Substitutions in a helical minibinder against a Caudoviricetes ASCH domain

The binder covers a surface of an ASCH domain-containing protein from unclassified Caudoviricetes that is assembled from helices, a short piece of strand and neighbouring loops. The surface mixes aliphatic and aromatic side chains with charged groups and accessible backbone. All structures and binding outcomes described here come from computation, and none has been measured.

Target sequence: MSKYRTVHTLKTLAPFYYAVMGGEKTFEIRKNDRQFQKGDLLVLDLYEPDAQTKNSVIRPVSIYCEVTWVLAGGQFGIEPGYAGLAIRNLVLQEFNELRGPF

Starting binder sequence: MESPREQVLKLLKKALKILKKNAGGIISKKDLSEAAKLSEEAADIFFDEGDKDDIEIKFGLSVAYTYIYNQLKRRKKQ

The predicted pose of the binder on its target:
Amino acid sequence: MSKYRTVHTLKTLAPFYYAVMGGEKTFEIRKNDRQFQKGDLLVLDLYEPDAQTKNSVIRPVSIYCEVTWVLAGGQFGIEPGYAGLAIRNLVLQEFNELRGPF
Amino acid sequence: MESPREQVLKLLKKALKILKKNAGGIISKKDLSEAAKLSEEAADIFFDEGDKDDIEIKFGLSVAYTYIYNQLKRRKKQ
């Protein structure tokens, strides 16, 4: 069986994308239209809708995170229908001991 | 003759070896530039000729880019 229950691909605005890549941001707040759960995999894609847009000059890589805990909305000022997601940035972990050809 | 996937894997292995060489420390400017060059060559081949559904390669590219990004941040904080 796959280690991850479900895979979600999420457009992520540049300030948030780079904050996750840098390790500063360990959470996401998202509309819970996909019923996020602990153990899900998030694939975060760089999203720059207002870039003057020729195109992104570099080829954006995805960031891979595991959802480690979910805070349902409707509390603490989070709107009903949204969720707070605690995330672990899998890419920041040393990868050679777990899996992969590298 | 090497497939595109084999070419990407060779470049990524080289880049990641450089990036892991000084685990936890600050990688030299020369080594970081070399790892970045290798990673970009791998990405070019992958996105031009590779299987875009190849999660293993996509993850490897993400690891290399993320590590390089964080090394650049660490160097700027000195």

In the starting model, the binder's third helix supplies much of the interface, lying across target M21, V61, Y64, V91 and L92. Its first helix meets the target's tail at P101 and F102, while D44 and D48 of its second helix form salt bridges with target R59. Each trial alters the baseline, meaning the best design so far, and is compared with it. Substitutions always refer to the binder.

1. F59I is predicted to diminish binding. In the third helix, binder F59 rests against target Y64 and V91, whereas isoleucine keeps only Y64. Binder Y65 gains a contact with target R59, and binder D48 loses its salt bridge to that arginine. A shorter, branched side chain probably cannot span the hydrophobic surface that the flat ring covers. The starting design remains the baseline.

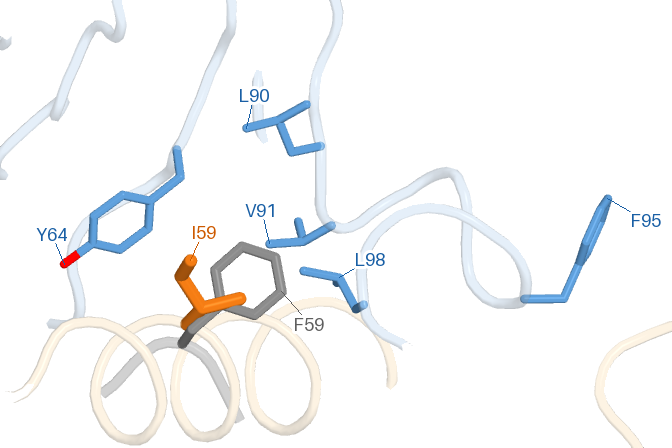
F59I near target Y64, L90 and V91, with the old side chain in gray, the new one in orange and target residues in blue. Each close-up shows one of several predicted models, with close polar atoms joined by dashes; some don't hold up in repeat predictions, and the text doesn't count them.

2. L12I/E56W underperforms in silico. Position 12, in the first helix, touches target F102 as either leucine or isoleucine. In the third helix, E56 only grazes target G100, P101 and F102, while tryptophan lies against G100 and P101. The salt bridge from binder D48 disappears here too. Added aromatic contact with the tail is not enough, although the loss cannot be assigned to either substitution. Both are dropped.

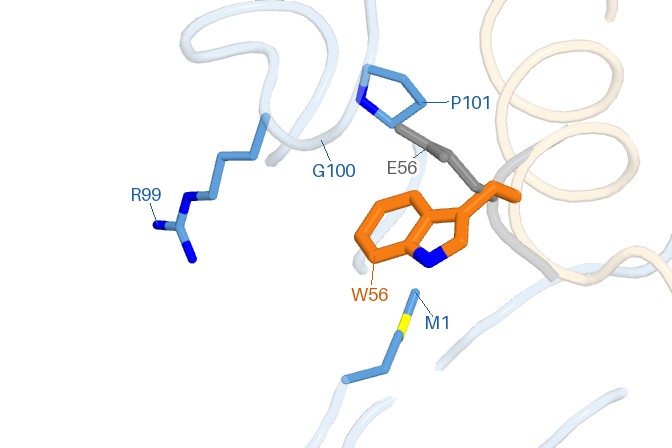
E56W with target M1, R99, G100 and P101.

3. With L12K, the modelled interaction gets weaker. Lysine gives up the leucine's contact with target F102 and finds no lasting partner, and binder L16 also leaves that ring. New contacts from binder A23 to target R99, and from binder F59 and V63 to target E94, do not compensate. A charged side chain plausibly disrupts this small hydrophobic cluster, so L12 stays.

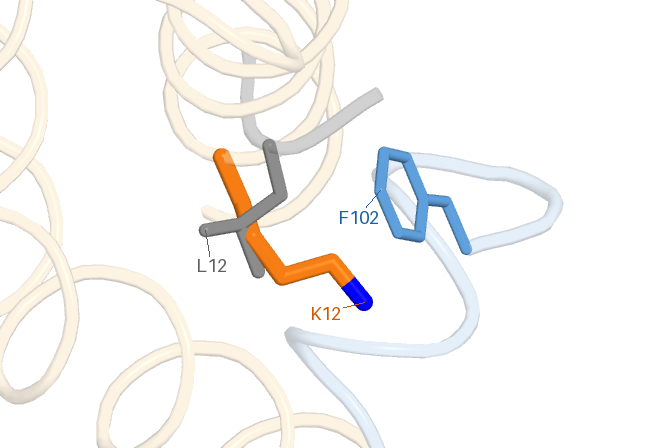
L12K beside target F102.

4. E40D/Q71L is predicted to boost binding. In the second helix, E40 has no stable target contact, and aspartate merely brushes target R59. In the third helix, Q71 is likewise unengaged, but leucine settles against target F95. Covering an aromatic ring with a nonpolar side chain is the likelier source of the gain, though the substitutions arrive together. Binder Y65 picks up target R59 and binder D48 loses its salt bridge, so that bridge appears dispensable. The pair enters the baseline.

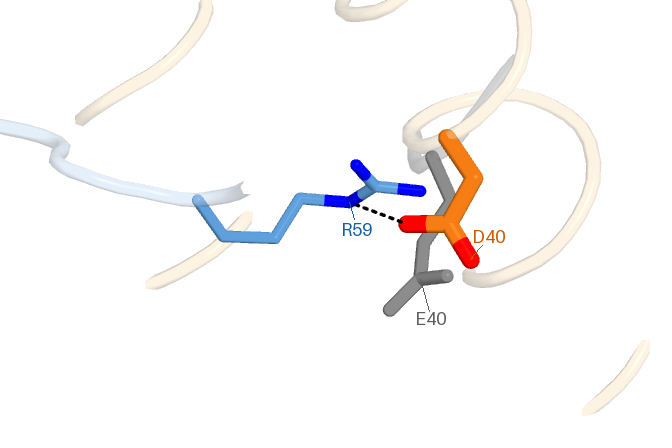
E40D beside target R59.

5. D40S leaves predicted binding essentially unchanged. Serine loses the aspartate's marginal contact with target R59, and binder F59 slips away from target L90. A negative charge at position 40 seems to matter little, which supports, without proving, a larger role for L71 in the previous trial. The baseline keeps D40.

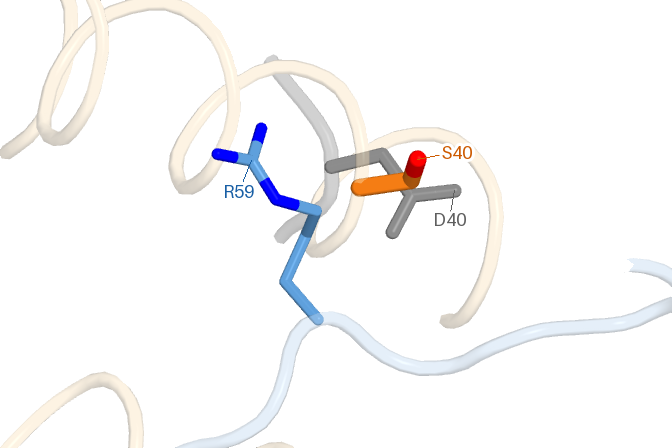
D40S beside target R59.

6. K20Q performs about as well as the baseline in silico. Lysine in the first helix leans on target L98, whereas glutamine makes no persistent contact. Binder A23 and R74 gain contact with target F95, while binder F59 loses target L90 and binder T66 loses target M21. These changes may offset one another, or each may be worth little. K20 is retained.

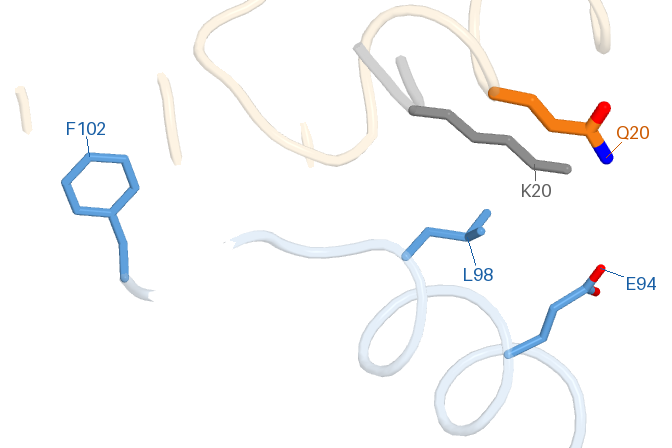
K20Q with target E94, L98 and F102.

7. S62Q is predicted to bind far worse. Binder S62, in the third helix, hydrogen-bonds to the backbone of the target's own S62 and sits against target Y64. With glutamine, the model yields no reliable placement of the binder, so new contacts cannot be described. Glutamine can also form hydrogen bonds, but it is probably too long for a spot where the helix comes so close to the target backbone. Serine stays.

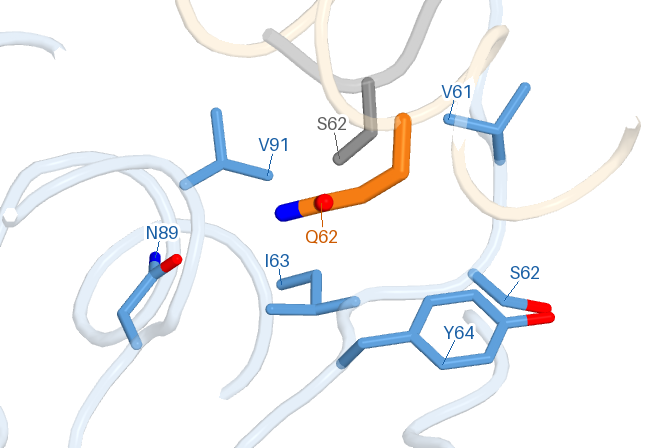
S62Q among target V61, S62, I63, Y64, N89 and V91.

8. F47Y makes no appreciable difference to the modelled interaction. Although F47 of the second helix touches target R59 in the starting design, it has no consistent target contact in the current baseline, and neither does tyrosine. The added hydroxyl apparently has nothing on the target to engage, and it is not adopted.

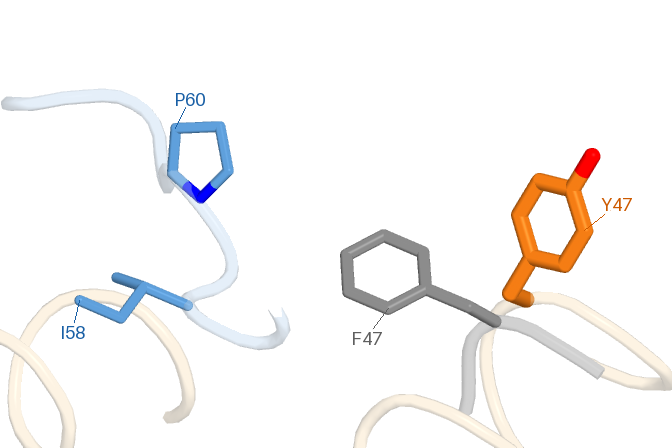
F47Y near target I58 and P60.

9. S62M/R74F underperforms by a wide margin in silico. Methionine touches target I63, Y64 and V91 but forfeits the serine's backbone hydrogen bond. Late in the third helix, phenylalanine meets target F95 and R99, where arginine only skims F95. The backbone at binder A23 and G25 also hydrogen-bonds to target R99, and binder Y67 reaches target V91, while binder F59 loses target L90. Given the S62Q result, bulk at position 62 is the main suspect, although R74F is not tested alone. Neither is kept.

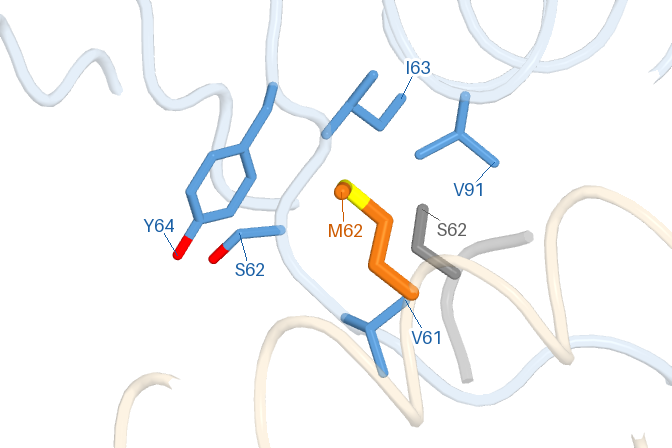
S62M among target V61, S62, I63, Y64 and V91.

10. For A23M/S62Y, the prediction is worse binding. Methionine in the first helix extends the alanine's faint contact with target F95 into packing against F95 and L98. Tyrosine lies against target I63, Y64 and V91 and hydrogen-bonds to N89 and to the backbone of Y64, L90 and V91. However, the bond to target S62 is gone, and among other shifts, binder F59 loses target L90 and binder T66 loses target M21. A large residue may disturb the seating of the helix even while making good contacts of its own, though the effect of A23M cannot be separated. The baseline stands.

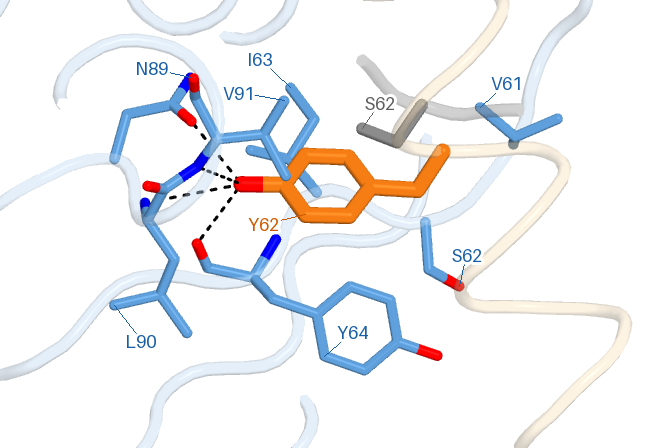
S62Y with target S62, I63, Y64, N89, L90 and V91.

11. L61I weakens the modelled interaction. Both side chains, in the third helix, make only glancing contact with target V61, so direct contacts do not explain the result. Elsewhere, binder L9 gains target F102 and binder T66 loses target M21. Isoleucine branches close to the backbone and suits helices less well than leucine, which could alter the binder's own packing. L61 is kept.

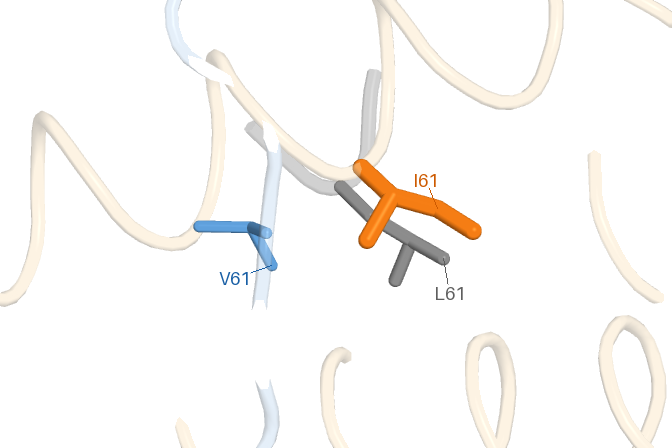
L61I beside target V61.

12. Y67A outperforms the baseline in silico. Tyrosine in the third helix contacts target F95 and L98, and alanine retains only F95. Other contacts appear, however, from binder L9 to target F102, binder A23 to target F95 and binder F59 to target E94. Removing the bulky ring may let neighbouring residues settle closer to the target, and alanine also favors a helical backbone. Y67A is carried forward.

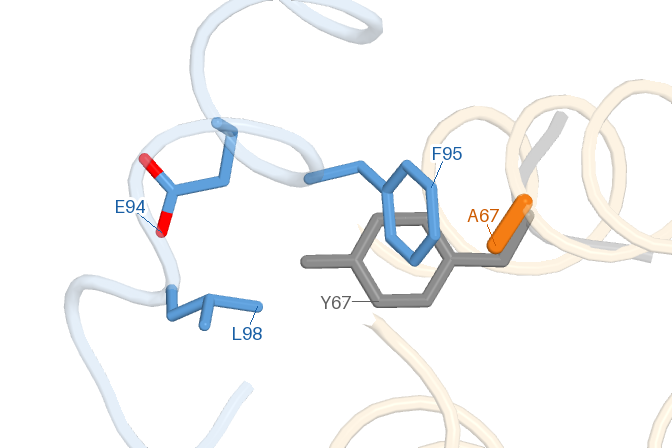
Y67A with target E94, F95 and L98.

13. A36L is predicted to bind better. Alanine in the second helix makes no sustained target contact, while leucine reaches target V57. Binder S62 also gains contact with target V61. The longer nonpolar side chain likely helps by covering more of this hydrophobic loop, and A36L joins the baseline.

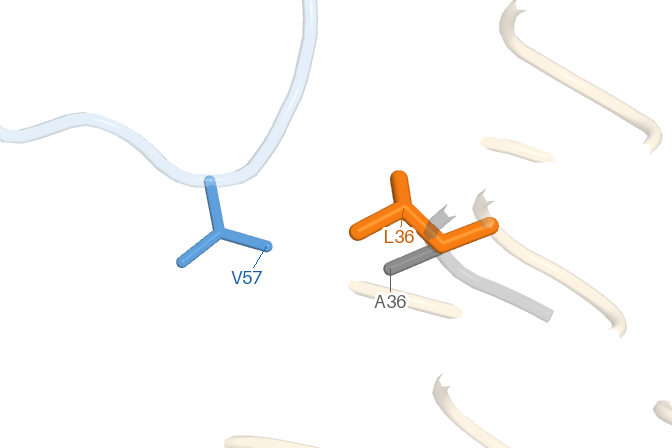
A36L beside target V57.

14. With A23K/G24K, predicted binding holds roughly level. K23 preserves the alanine's contact with target F95, and adds packing against target N96 and a hydrogen bond to its backbone. Position 24, in the loop after the first helix, stays clear of the target as glycine or lysine. The new bond may compete with water and so bring little net benefit. The pair is set aside.

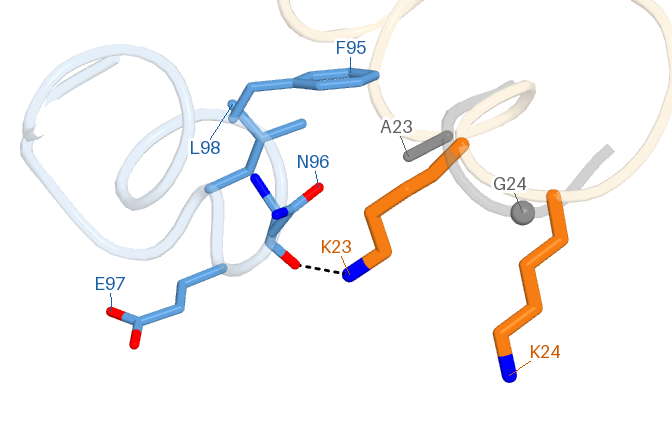
A23K/G24K near target F95, N96, E97 and L98.

15. F59L is predicted to diminish binding. In this baseline, binder F59 touches target M1, Y64, L90, V91 and E94, of which leucine retains only Y64. Binder S62 also loses target V91, and binder V63 loses target F95. Together with F59I, this suggests that hydrophobicity alone is insufficient and that the site needs the ring's reach and breadth. Phenylalanine stays.

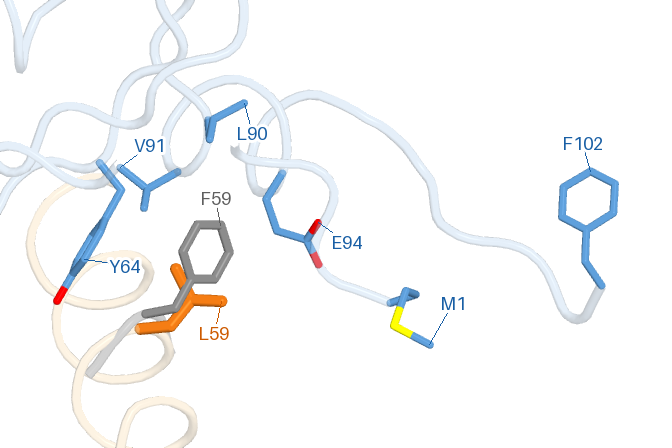
F59L among target M1, Y64, L90, V91, E94 and F102.

16. A23K/K76E neither outperforms nor underperforms noticeably in silico. Where alanine touches target F95, lysine also reaches L98 and N96, again bonding to the N96 backbone. Near the end of the third helix, position 76 makes no regular target contact with either charge, although binder K73 loses its salt bridge to target E24. Both pairings of A23K thus bring extra contacts without a net gain, and the baseline is unchanged.

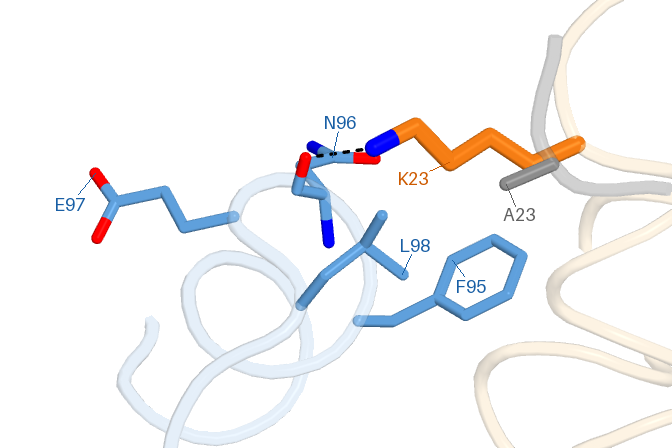
A23K with target F95, N96, E97 and L98.

The best design overall is the one from trial 13, carrying A36L/E40D/Y67A/Q71L. It is predicted to bind far better than the starting design, and its interface is modelled with confidence.

Final binder sequence: MESPREQVLKLLKKALKILKKNAGGIISKKDLSEALKLSDEAADIFFDEGDKDDIEIKFGLSVAYTAIYNLLKRRKKQ

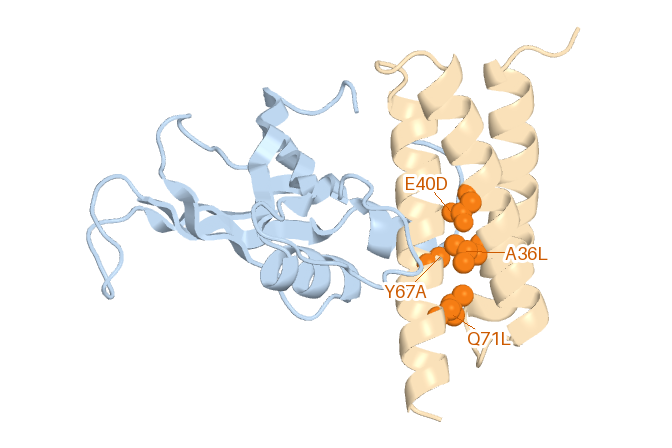
The final complex, with the target in pale blue, the binder in pale orange and side chains that differ from the start as orange spheres.

Against this target, the predictions favor a closely seated third helix. Binder position 59 does best with phenylalanine spread over target Y64, L90 and V91. Position 62 favors serine, which is small and bonds to the backbone of target S62. Position 67 prefers alanine to tyrosine beside target F95. Leucine is favored at position 36, against target V57, and probably at position 71, against target F95.

Binder V63, Y65, T66 and Y69 extend the largely nonpolar packing over target V91, I58, L92, M21 and Y18. Binder N70 bonds to the backbone of target M21, and binder D44 and K73 form salt bridges with target R59 and E24. These positions are never substituted, so their roles rest on the modelled structure alone.

The predictions argue against smaller aliphatic residues at binder position 59, larger residues at 62, lysine at 12 and isoleucine at 61. They are largely indifferent to K20Q, D40S, F47Y and the pairs containing A23K. What they favor is nonpolar contact that fits without crowding the third helix, since extra contacts alone often bring no computed gain.